# Designing a minibinder against a bacterial RimI-like acetylase

The site on this target, a bacterial ribosomal protein S18 acetylase RimI-like enzyme, poses a problem of mixed chemistry. Leucines and phenylalanines offer greasy surface, glycines leave the backbone exposed, and charged side chains lie among them. A binder has to cover the nonpolar parts without stranding polar groups away from water.

Target sequence: MSSSATNFRIEPLGDHDRSGFACEAAPLERYLKEQAGQEGRKGVAATFLLLTDDDLIAGFYTLSSTNIRTDDLSAELVKKLKLPRYQHLPATLLGRLARDTSFRGQGIGELLLLDALKRAHRHSKEIASIAVIVDAKDQRAVRFYKDFGFEEFADSKDRLFIRMDTIGKLGLPLQGDAR

The starting binder has 74 residues, forming two helices, a connecting loop and an acidic tail.

Starting sequence: NRDEFERNYRRARRLLIKYLRKAESSDIGSEEFQYYFSRYLKYLKRVLKLLRDKDGGGDDDDDDDDDDDYDAFQ

Modelled complex:
């Protein structure tokens, strides 16, 4: 018997109608409408959509592979985690996170972020990744990510990360666990 | 002290998951969703604080007794 039911779903970009999506950041709107499909086919970034029951796109995020330069981590953190002497360590980039203007004030950004973290953590068990990385474009975004446990890199105020072990300790359930 | 952390962590995490699932079962934009989602965010922040305090030997003043699991939509 199904353990849960939801009134929205998050799924990978496929043949969805993206024409109605509108967000305040014009580059993100254009990305979803014009670039996300081909970037997915080329393996550059994977796009995930939050869909309502009426198939409206309330928002999206993207994930891709990246790396962390070990020199960008504080010396204290590198020692504490006993990280290897590699110059680069594997990580996951949450490269884009956007909400449709019609869904303002409804927690959409938070839902998308949490799904991205769950998905990245799940996949890190098969393709190694030590953290999820974001590039925050302003101080509001920095505060948003820090509220969710993200930390600053040693030499950057606009790039943040959350360790995979922190994500794992949240224990967030997968949406749609009815399958 | 370690037993206290584990009890607080498990309780906060149970409530986090409870309210996430209730929000997921509500219509986005409804008052029901906003209620459950705000509760979810409260417990998310509590779990993160507990995890941070365990790593740093933090101050553990947070009290959740006003949170007795009453659900306005039961």
């Amino acid at each position: 018997m199904s353990s849960s039911a939801t009134n929205f779903r998050i799924e990978p970009l496929g043949d969805h109608d993206r024409s109605g999506f509108a967000c305040e950041a014009a580059p993100l709107e254009r990305y979803l409408k014009e670039q996300a499909g081909q970037e997915g086919r080329k393996g550059v970034a994977a796009t995930f959509l939050l869909l309502t029951d009426d198939d409206l796109i309330a928002g999206f995020y993207t994930l891709s592979s990246t790396n962390i330069r070990t020199d960008d981590l504080s010396a204290e953190l590198v020692k504490k985690l006993k990280l290897p002497r590699y110059q680069h360590l594997p990580a996951t980039l949450l490269g884009r996170l956007a909400r449709d203007t019609s869904f303002r004030g409804q927690g959409i950004g938070e839902l998308l972020l949490l799904d991205a973290l769950k998905r990245a953590h799940r996949h890190s068990k098969e393709i190694a990744s030590i953290a999820v990385i974001v590039d925050a474009k302003d101080q509001r975004a920095v505060r948003f990510y820090k509220d969710f446990g993200f930390e600053e890199f040693a030499d950057s105020k606009d790039r943040l990360f959350i360790r995979m072990d922190t994500i794992g300790k949240l224990g967030l359930p997968l949406q749609g666990d009815a399958r | 002290n370690r037993d206290e952390f584990e009890r607080n962590y498990r309780r906060a995490r149970r409530l986090l998951i409870k309210y996430l699932r209730k929000a997921e079962s509500s219509d986005i934009g409804s008052e029901e969703f906003q209620y459950y989602f705000s509760r979810y965010l409260k417990y998310l922040k509590r779990v993160l604080k507990l995890l941070r305090d365990k790593d740093g030997g933090g101050d553990d003043d947070d009290d959740d007794d006003d949170d007795d699991d009453y659900d306005a939509f039961q």

All structures and effects here are computed, and none has been confirmed by experiment. Each design makes swaps in the binder and is compared with the reference, the best design so far. Swaps are carried forward only when their design becomes the new reference.

## The edges of the binding face

The first design, Q34→F + L51→Q, is predicted to diminish binding. In the reference, binder Q34 rests against target Q106, and binder L51 against target K169. Leucine can cover the greasy stem of a lysine, a job that glutamine may do less well. The new complex cannot be modelled with confidence, however, so that explanation is tentative.

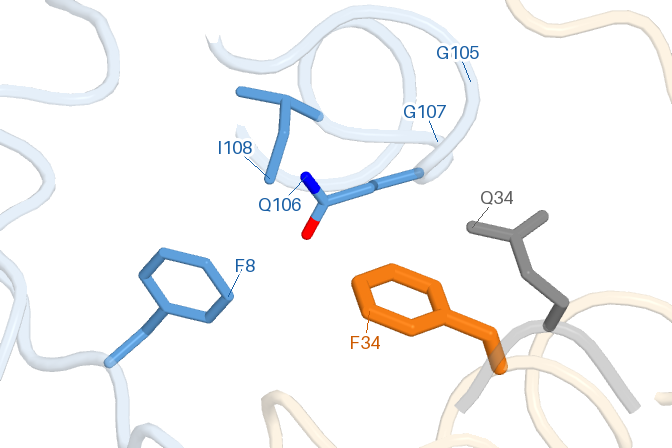
Q34→F near target Q106, G107 and I108, with the old side chain gray, the new one orange and target residues blue, as in every close-up. In every panel, a dashed line is a polar contact in that particular model; the text counts only contacts that most of the models share.

Y9→S + I28→V is also predicted to diminish binding. Binder Y9 hydrogen-bonds to the backbone of target K169, while binder I28 nestles against target F8 and I108. Both replacements are shorter and might fall short of those partners, but again the placement of the binder is too uncertain to tell.

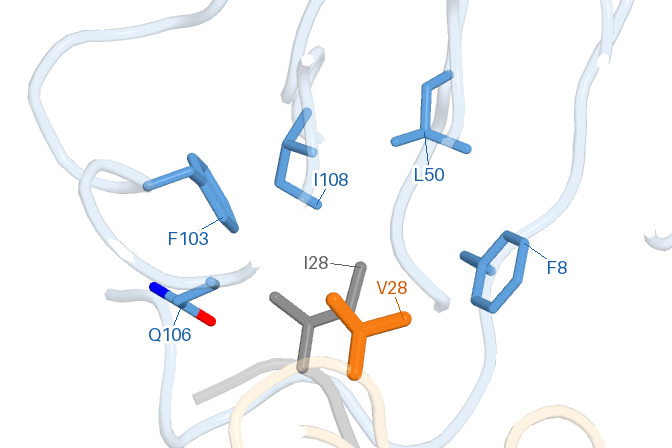
I28→V beside target F8, L50 and I108.

With R13→M + K45→V, the prediction is diminished binding. Methionine settles against target L170 and G171, which the arginine only grazed, and position 45 stays marginal to target D147. The contacts do not explain the loss, though removing positive charge near an aspartate could contribute.

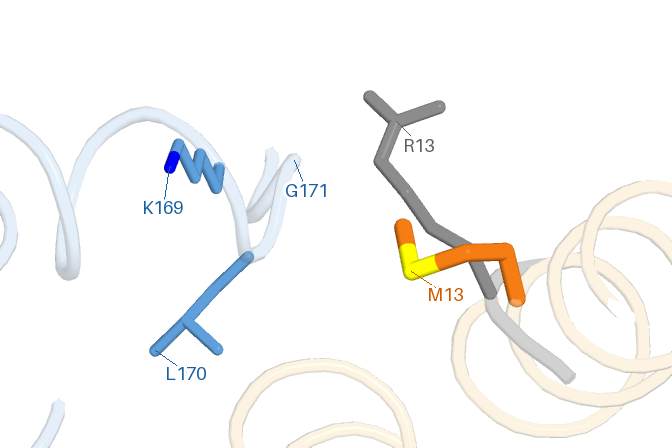
R13→M next to target K169, L170 and G171.

## The faces of both helices

L20→G + F33→W + Y40→H is predicted to boost binding, and this design becomes the reference. Position 20 hardly meets target P173 before or after. Tryptophan keeps the contact with target L111, offering it a broader ring, while histidine only skims target L114, where tyrosine was seated. Elsewhere, binder R13 gains a hydrogen bond to the backbone of target K169, and binder L44 reaches target L114. The helices may simply fit better overall, and no single swap can take the credit.

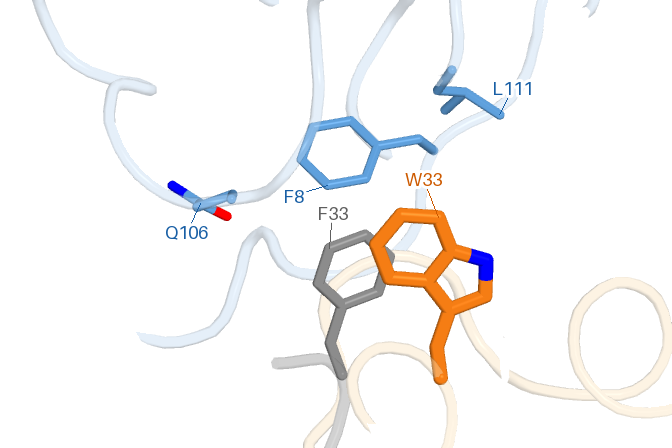
F33→W among target F8, Q106 and L111.

A further boost in binding is predicted for I17→L + D55→E, and both swaps join the reference. Leucine lies against target G171, which isoleucine only brushed. Binder D55 was paired with target K80, and the longer glutamate forms salt bridges with both K80 and target R163, plausibly through its extra reach. Binder I28 also gains a backbone hydrogen bond with target F8, although binder Y9 loses its bond to target K169.

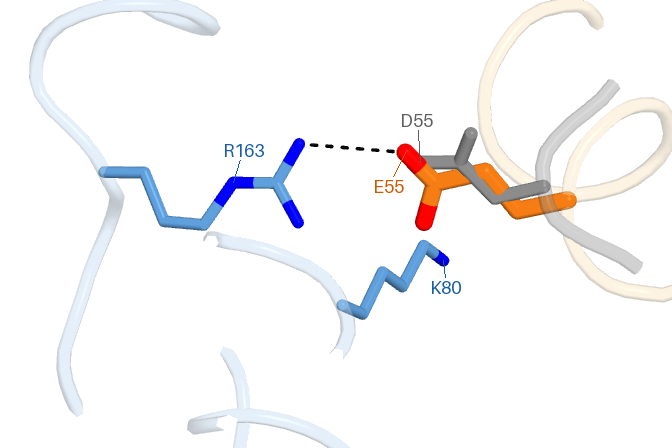
D55→E with target K80 and R163.

## The connecting loop and the middle of helix 2

R13→A + I28→M + F37→Y is predicted to diminish binding sharply. Alanine gives up the hydrogen bond to target K169. Methionine keeps the hold on target F8 and extends to target I10 and L111. Binder F37 had lain across target E110, L111 and L114, whereas tyrosine leaves E110 and hydrogen-bonds to the L111 backbone as the binder shifts. A new hydrogen bond need not repay the cost of burying a polar group.

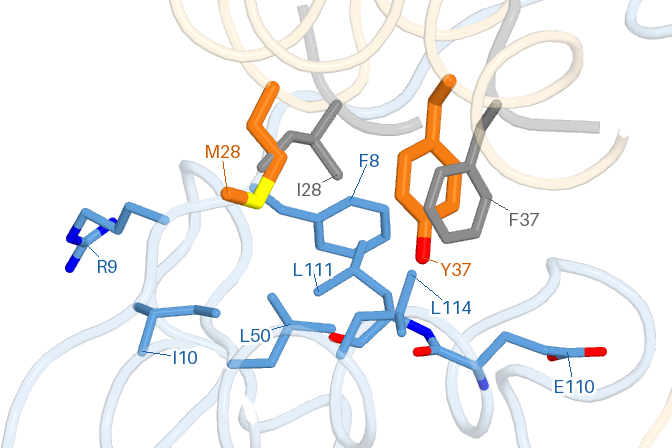
I28→M and F37→Y amid target F8, I10, E110, L111 and L114.

For I28→F + L41→F, predicted binding is greatly diminished. The ring at 28 touches target N7, F8, T52 and I108, but the backbone bond with F8 is gone. At 41, phenylalanine keeps target F148 and loses target E110. The binder moves, and its L16 and L17 come away from target L170 and G171, suggesting that the added bulk dislodges the helices.

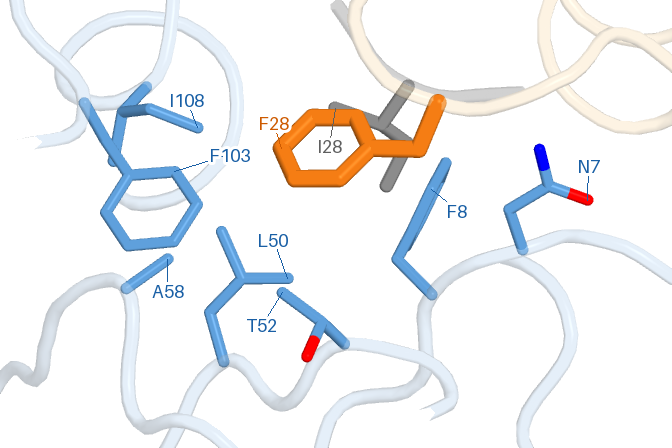
I28→F near target N7, F8, T52 and I108, with the old binder laid onto the new pose.

S30→T + F37→M is predicted to diminish binding by a wide margin. Position 30 loses only a faint contact with target T6. Methionine merely grazes target G107 and L111, leaving the patch that phenylalanine covered, and the repositioned binder loses its backbone bond with target F8. A flexible chain may be a poor substitute for a flat ring here.

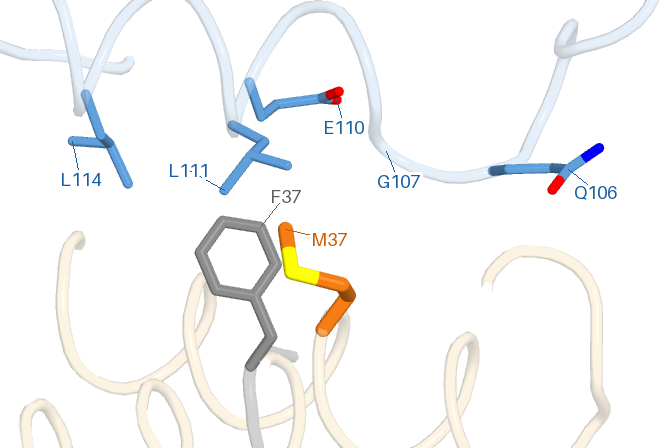
F37→M facing target G107, E110, L111 and L114.

## Helix 2 around target F148

The pair I28→M + L48→A is predicted to diminish binding. Methionine retains target F8 and adds target L111. Binder L48 had spanned target F148, G149 and L170, of which alanine keeps only F148. The binder also shifts, bringing its E55 near the like charge of target E151. Lost packing or repulsion could contribute, but neither is isolated.

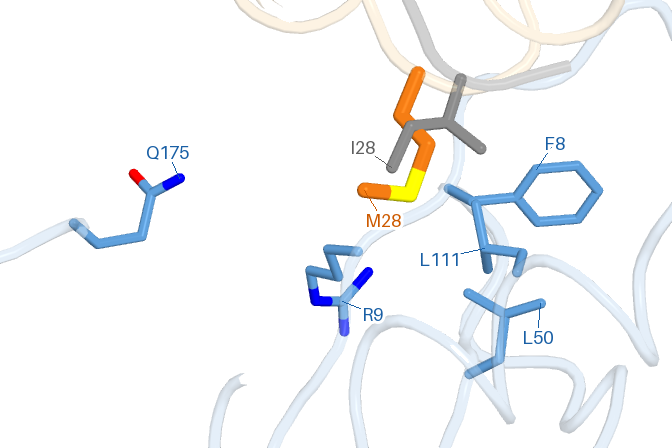
I28→M near target F8, L50 and L111.

Binding is predicted to diminish with E24→D + K45→Y. The shorter acid loses contact with target P173. Tyrosine touches target D147 as well as F148, the lysine's partner, but brings no positive charge to that acidic spot. In the altered pose, binder L17 leaves target G171, so weaker anchoring of helix 1 is one possible cause.

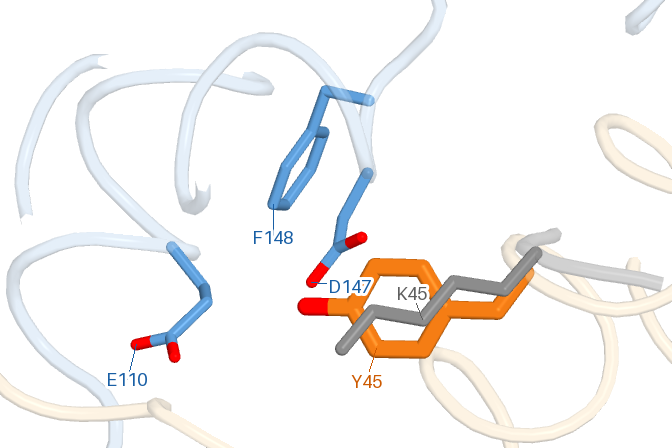
K45→Y beside target E110, D147 and F148.

F37→Y + L48→I is predicted to diminish binding severely. Tyrosine again hydrogen-bonds to the backbone of target L111, this time losing both target E110 and L114. Isoleucine holds target F148 and G149 but not L170, and the binder shifts. Both designs containing Y37 fare badly, which casts suspicion on its hydroxyl.

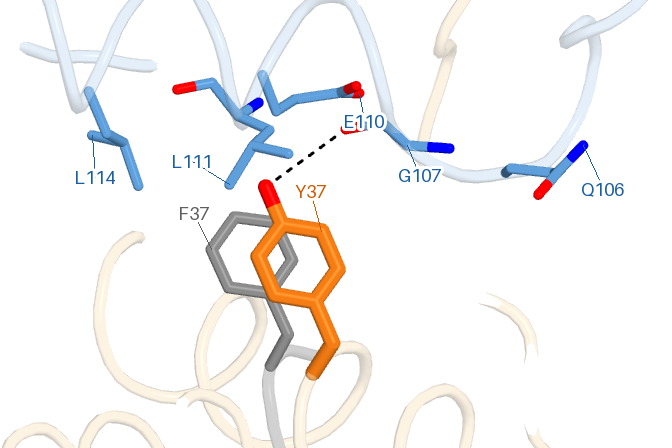
F37→Y against target E110, L111 and L114.

L16→A + L48→A is predicted to boost binding, making this design the reference. Position 16 moves from target L170 to G171, and A48 again touches only target F148. As the binder resettles, helix 1 gains hydrogen bonds to the target backbone: binder Y9 to K169, binder R13 to G168, and the backbone of binder L17 to G171. Smaller side chains may let the helix approach more closely. L48→A was unfavorable alongside I28→M, so its effect appears to depend on the accompanying swap.

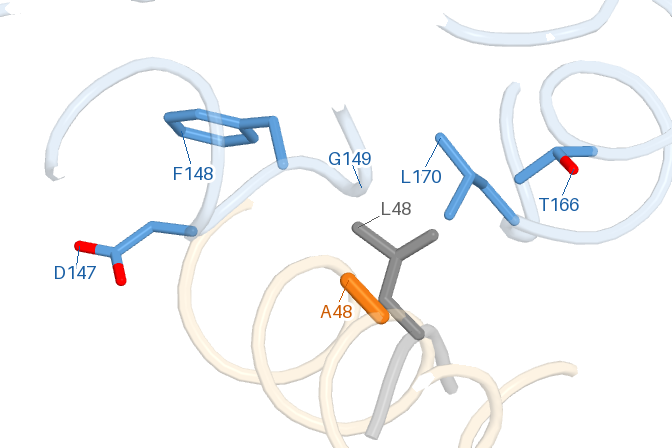
L48→A near target F148, G149 and L170.

## The patch around target L114 and L170

A16→V + F37→M + L51→I is predicted to diminish binding steeply. Valine adds target L172 to the G171 contact, methionine keeps target E110 and L111 but loses L114, and isoleucine preserves the contact with target K169. The binder shifts and its L17 loses the backbone bond to target G171. Crowding at 16 and poorer coverage at 37 are both plausible causes.

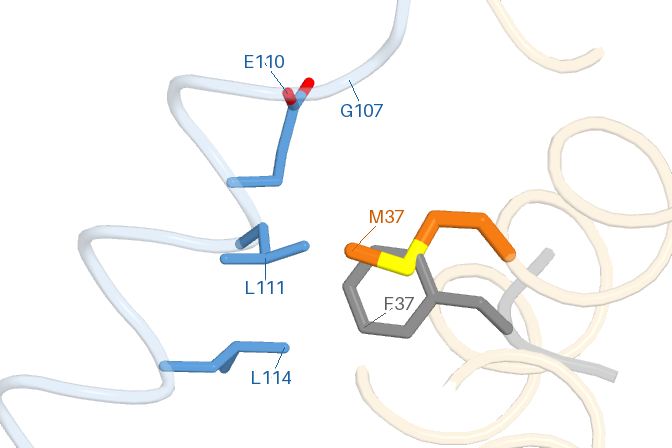
F37→M alongside target G107, E110, L111 and L114.

The prediction for F37→L + V47→A + D65→F is diminished binding. Leucine makes only glancing contact with target G107 and L114, and alanine largely withdraws from target L170. In the tail, F65 finds no stable partner where aspartate had brushed target R143. Binder L44 also loses target L114, so the nonpolar center seems less well filled.

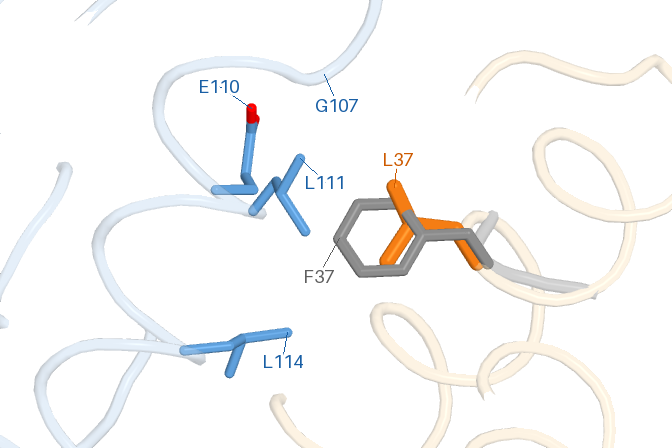
F37→L near target G107, E110, L111 and L114.

## The tail and the rim

I28→M + A72→L + Q74→D leaves predicted binding about the same. Methionine again adds target L111, and binder L72 finds target L97, A141 and F144, where alanine had no steady partner. Aspartate trades the glutamine's hydrogen bonds with target L97 and D135 for salt bridges with target R99 and R104. These changes may cancel, or the tail may contribute little.

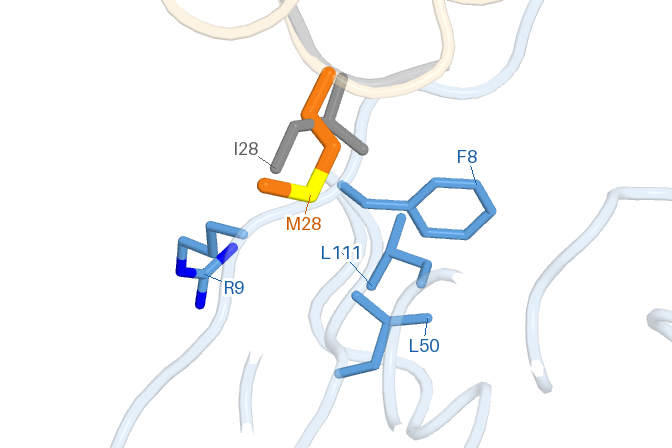
I28→M with target F8, R9, L50 and L111.

H40→Y + F73→D is predicted to diminish binding. The restored tyrosine contacts target L114 and P173 in place of the histidine's partner, target L172. Aspartate loses the slight contact that binder F73 had with target L97 and K137. Binder L17 again loses its backbone bond to target G171, perhaps because the larger ring at 40 disturbs that loop.

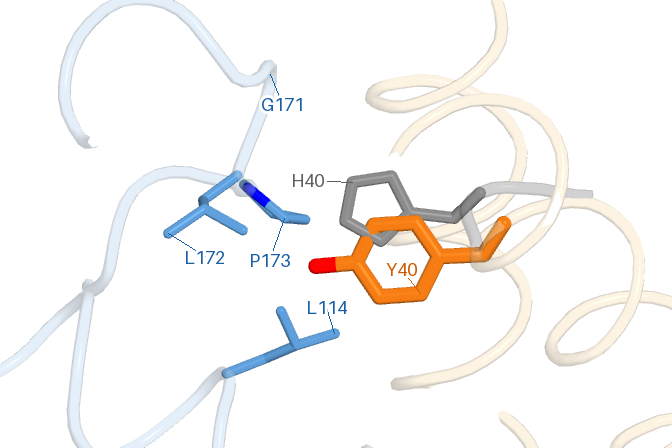
H40→Y among target L114, G171, L172 and P173.

Predicted binding is essentially unchanged by I28→M + Y70→F. Methionine keeps its backbone bond with target F8 and touches target L111, while binder F70 settles against target F144, which tyrosine only skimmed. Methionine at 28 thus appears tolerated in this reference, without evident benefit.

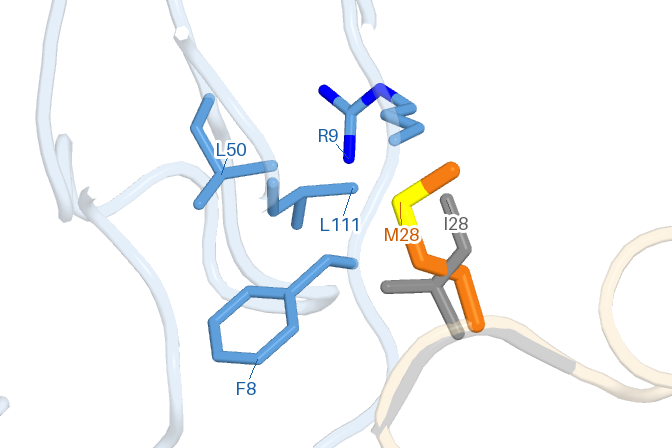
I28→M close to target F8, L50 and L111.

Q34→K + K45→N makes little difference to predicted binding. Position 34 loses a marginal contact with target Q106. Asparagine replaces the lysine's packing against target D147 and F148 with a hydrogen bond to the D147 backbone. The binder shifts, but this rim position seems able to use either polar side chain.

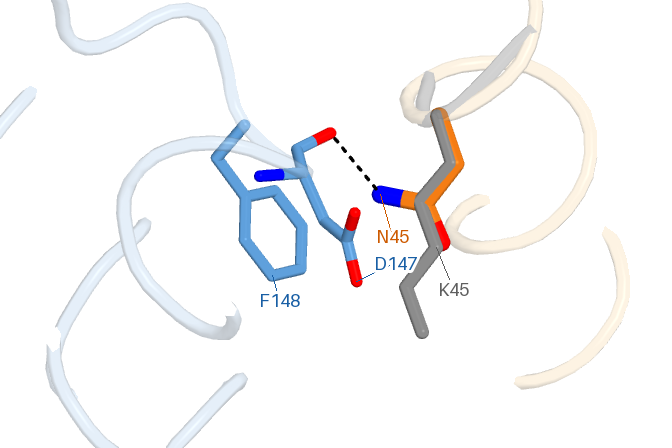
K45→N beside target D147 and F148.

## What this target wants

The best design overall is the reference established by L16→A + L48→A, which also carries I17→L, L20→G, F33→W, Y40→H and D55→E. Its interface is modelled with confidence, and it is predicted to bind far better than the start.

Final sequence: NRDEFERNYRRARRLALKYGRKAESSDIGSEEWQYYFSRHLKYLKRVAKLLRDKEGGGDDDDDDDDDDDYDAFQ

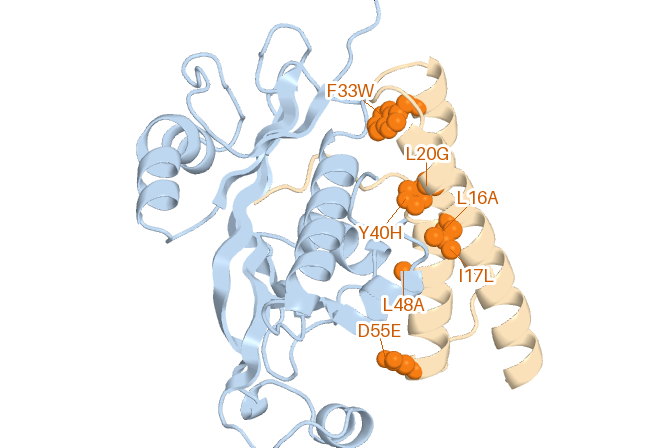
The whole final complex, with the target pale blue, the binder pale orange and side chains that differ from the start as orange spheres.

The predictions favor a nonpolar face on helix 2, with binder W33, F37, L41, L44 and V47 covering target L111, L114, F148 and L170. Phenylalanine at 37 is the clearest preference: every design with tyrosine, methionine or leucine there fares worse, although each includes other swaps.

They also favor close contact with the target backbone from G168 to G171. Binder Y9 and R13 supply side-chain hydrogen bonds and L17 a backbone one, in a fit that comes with alanine at both 16 and 48 and with histidine at 40. Binder position 28 suits isoleucine or methionine, which preserve the backbone pairing with target F8.

At the rim, the favored design uses long acidic side chains, with binder E55 reaching target K80 and R163, and binder E24 reaching target K118. Extra tail contacts bring no predicted gain. The changes to avoid are replacing the ring at 37, adding aromatic bulk at 28 and 41 together, and introducing larger side chains that may push helix 1 away from target G171.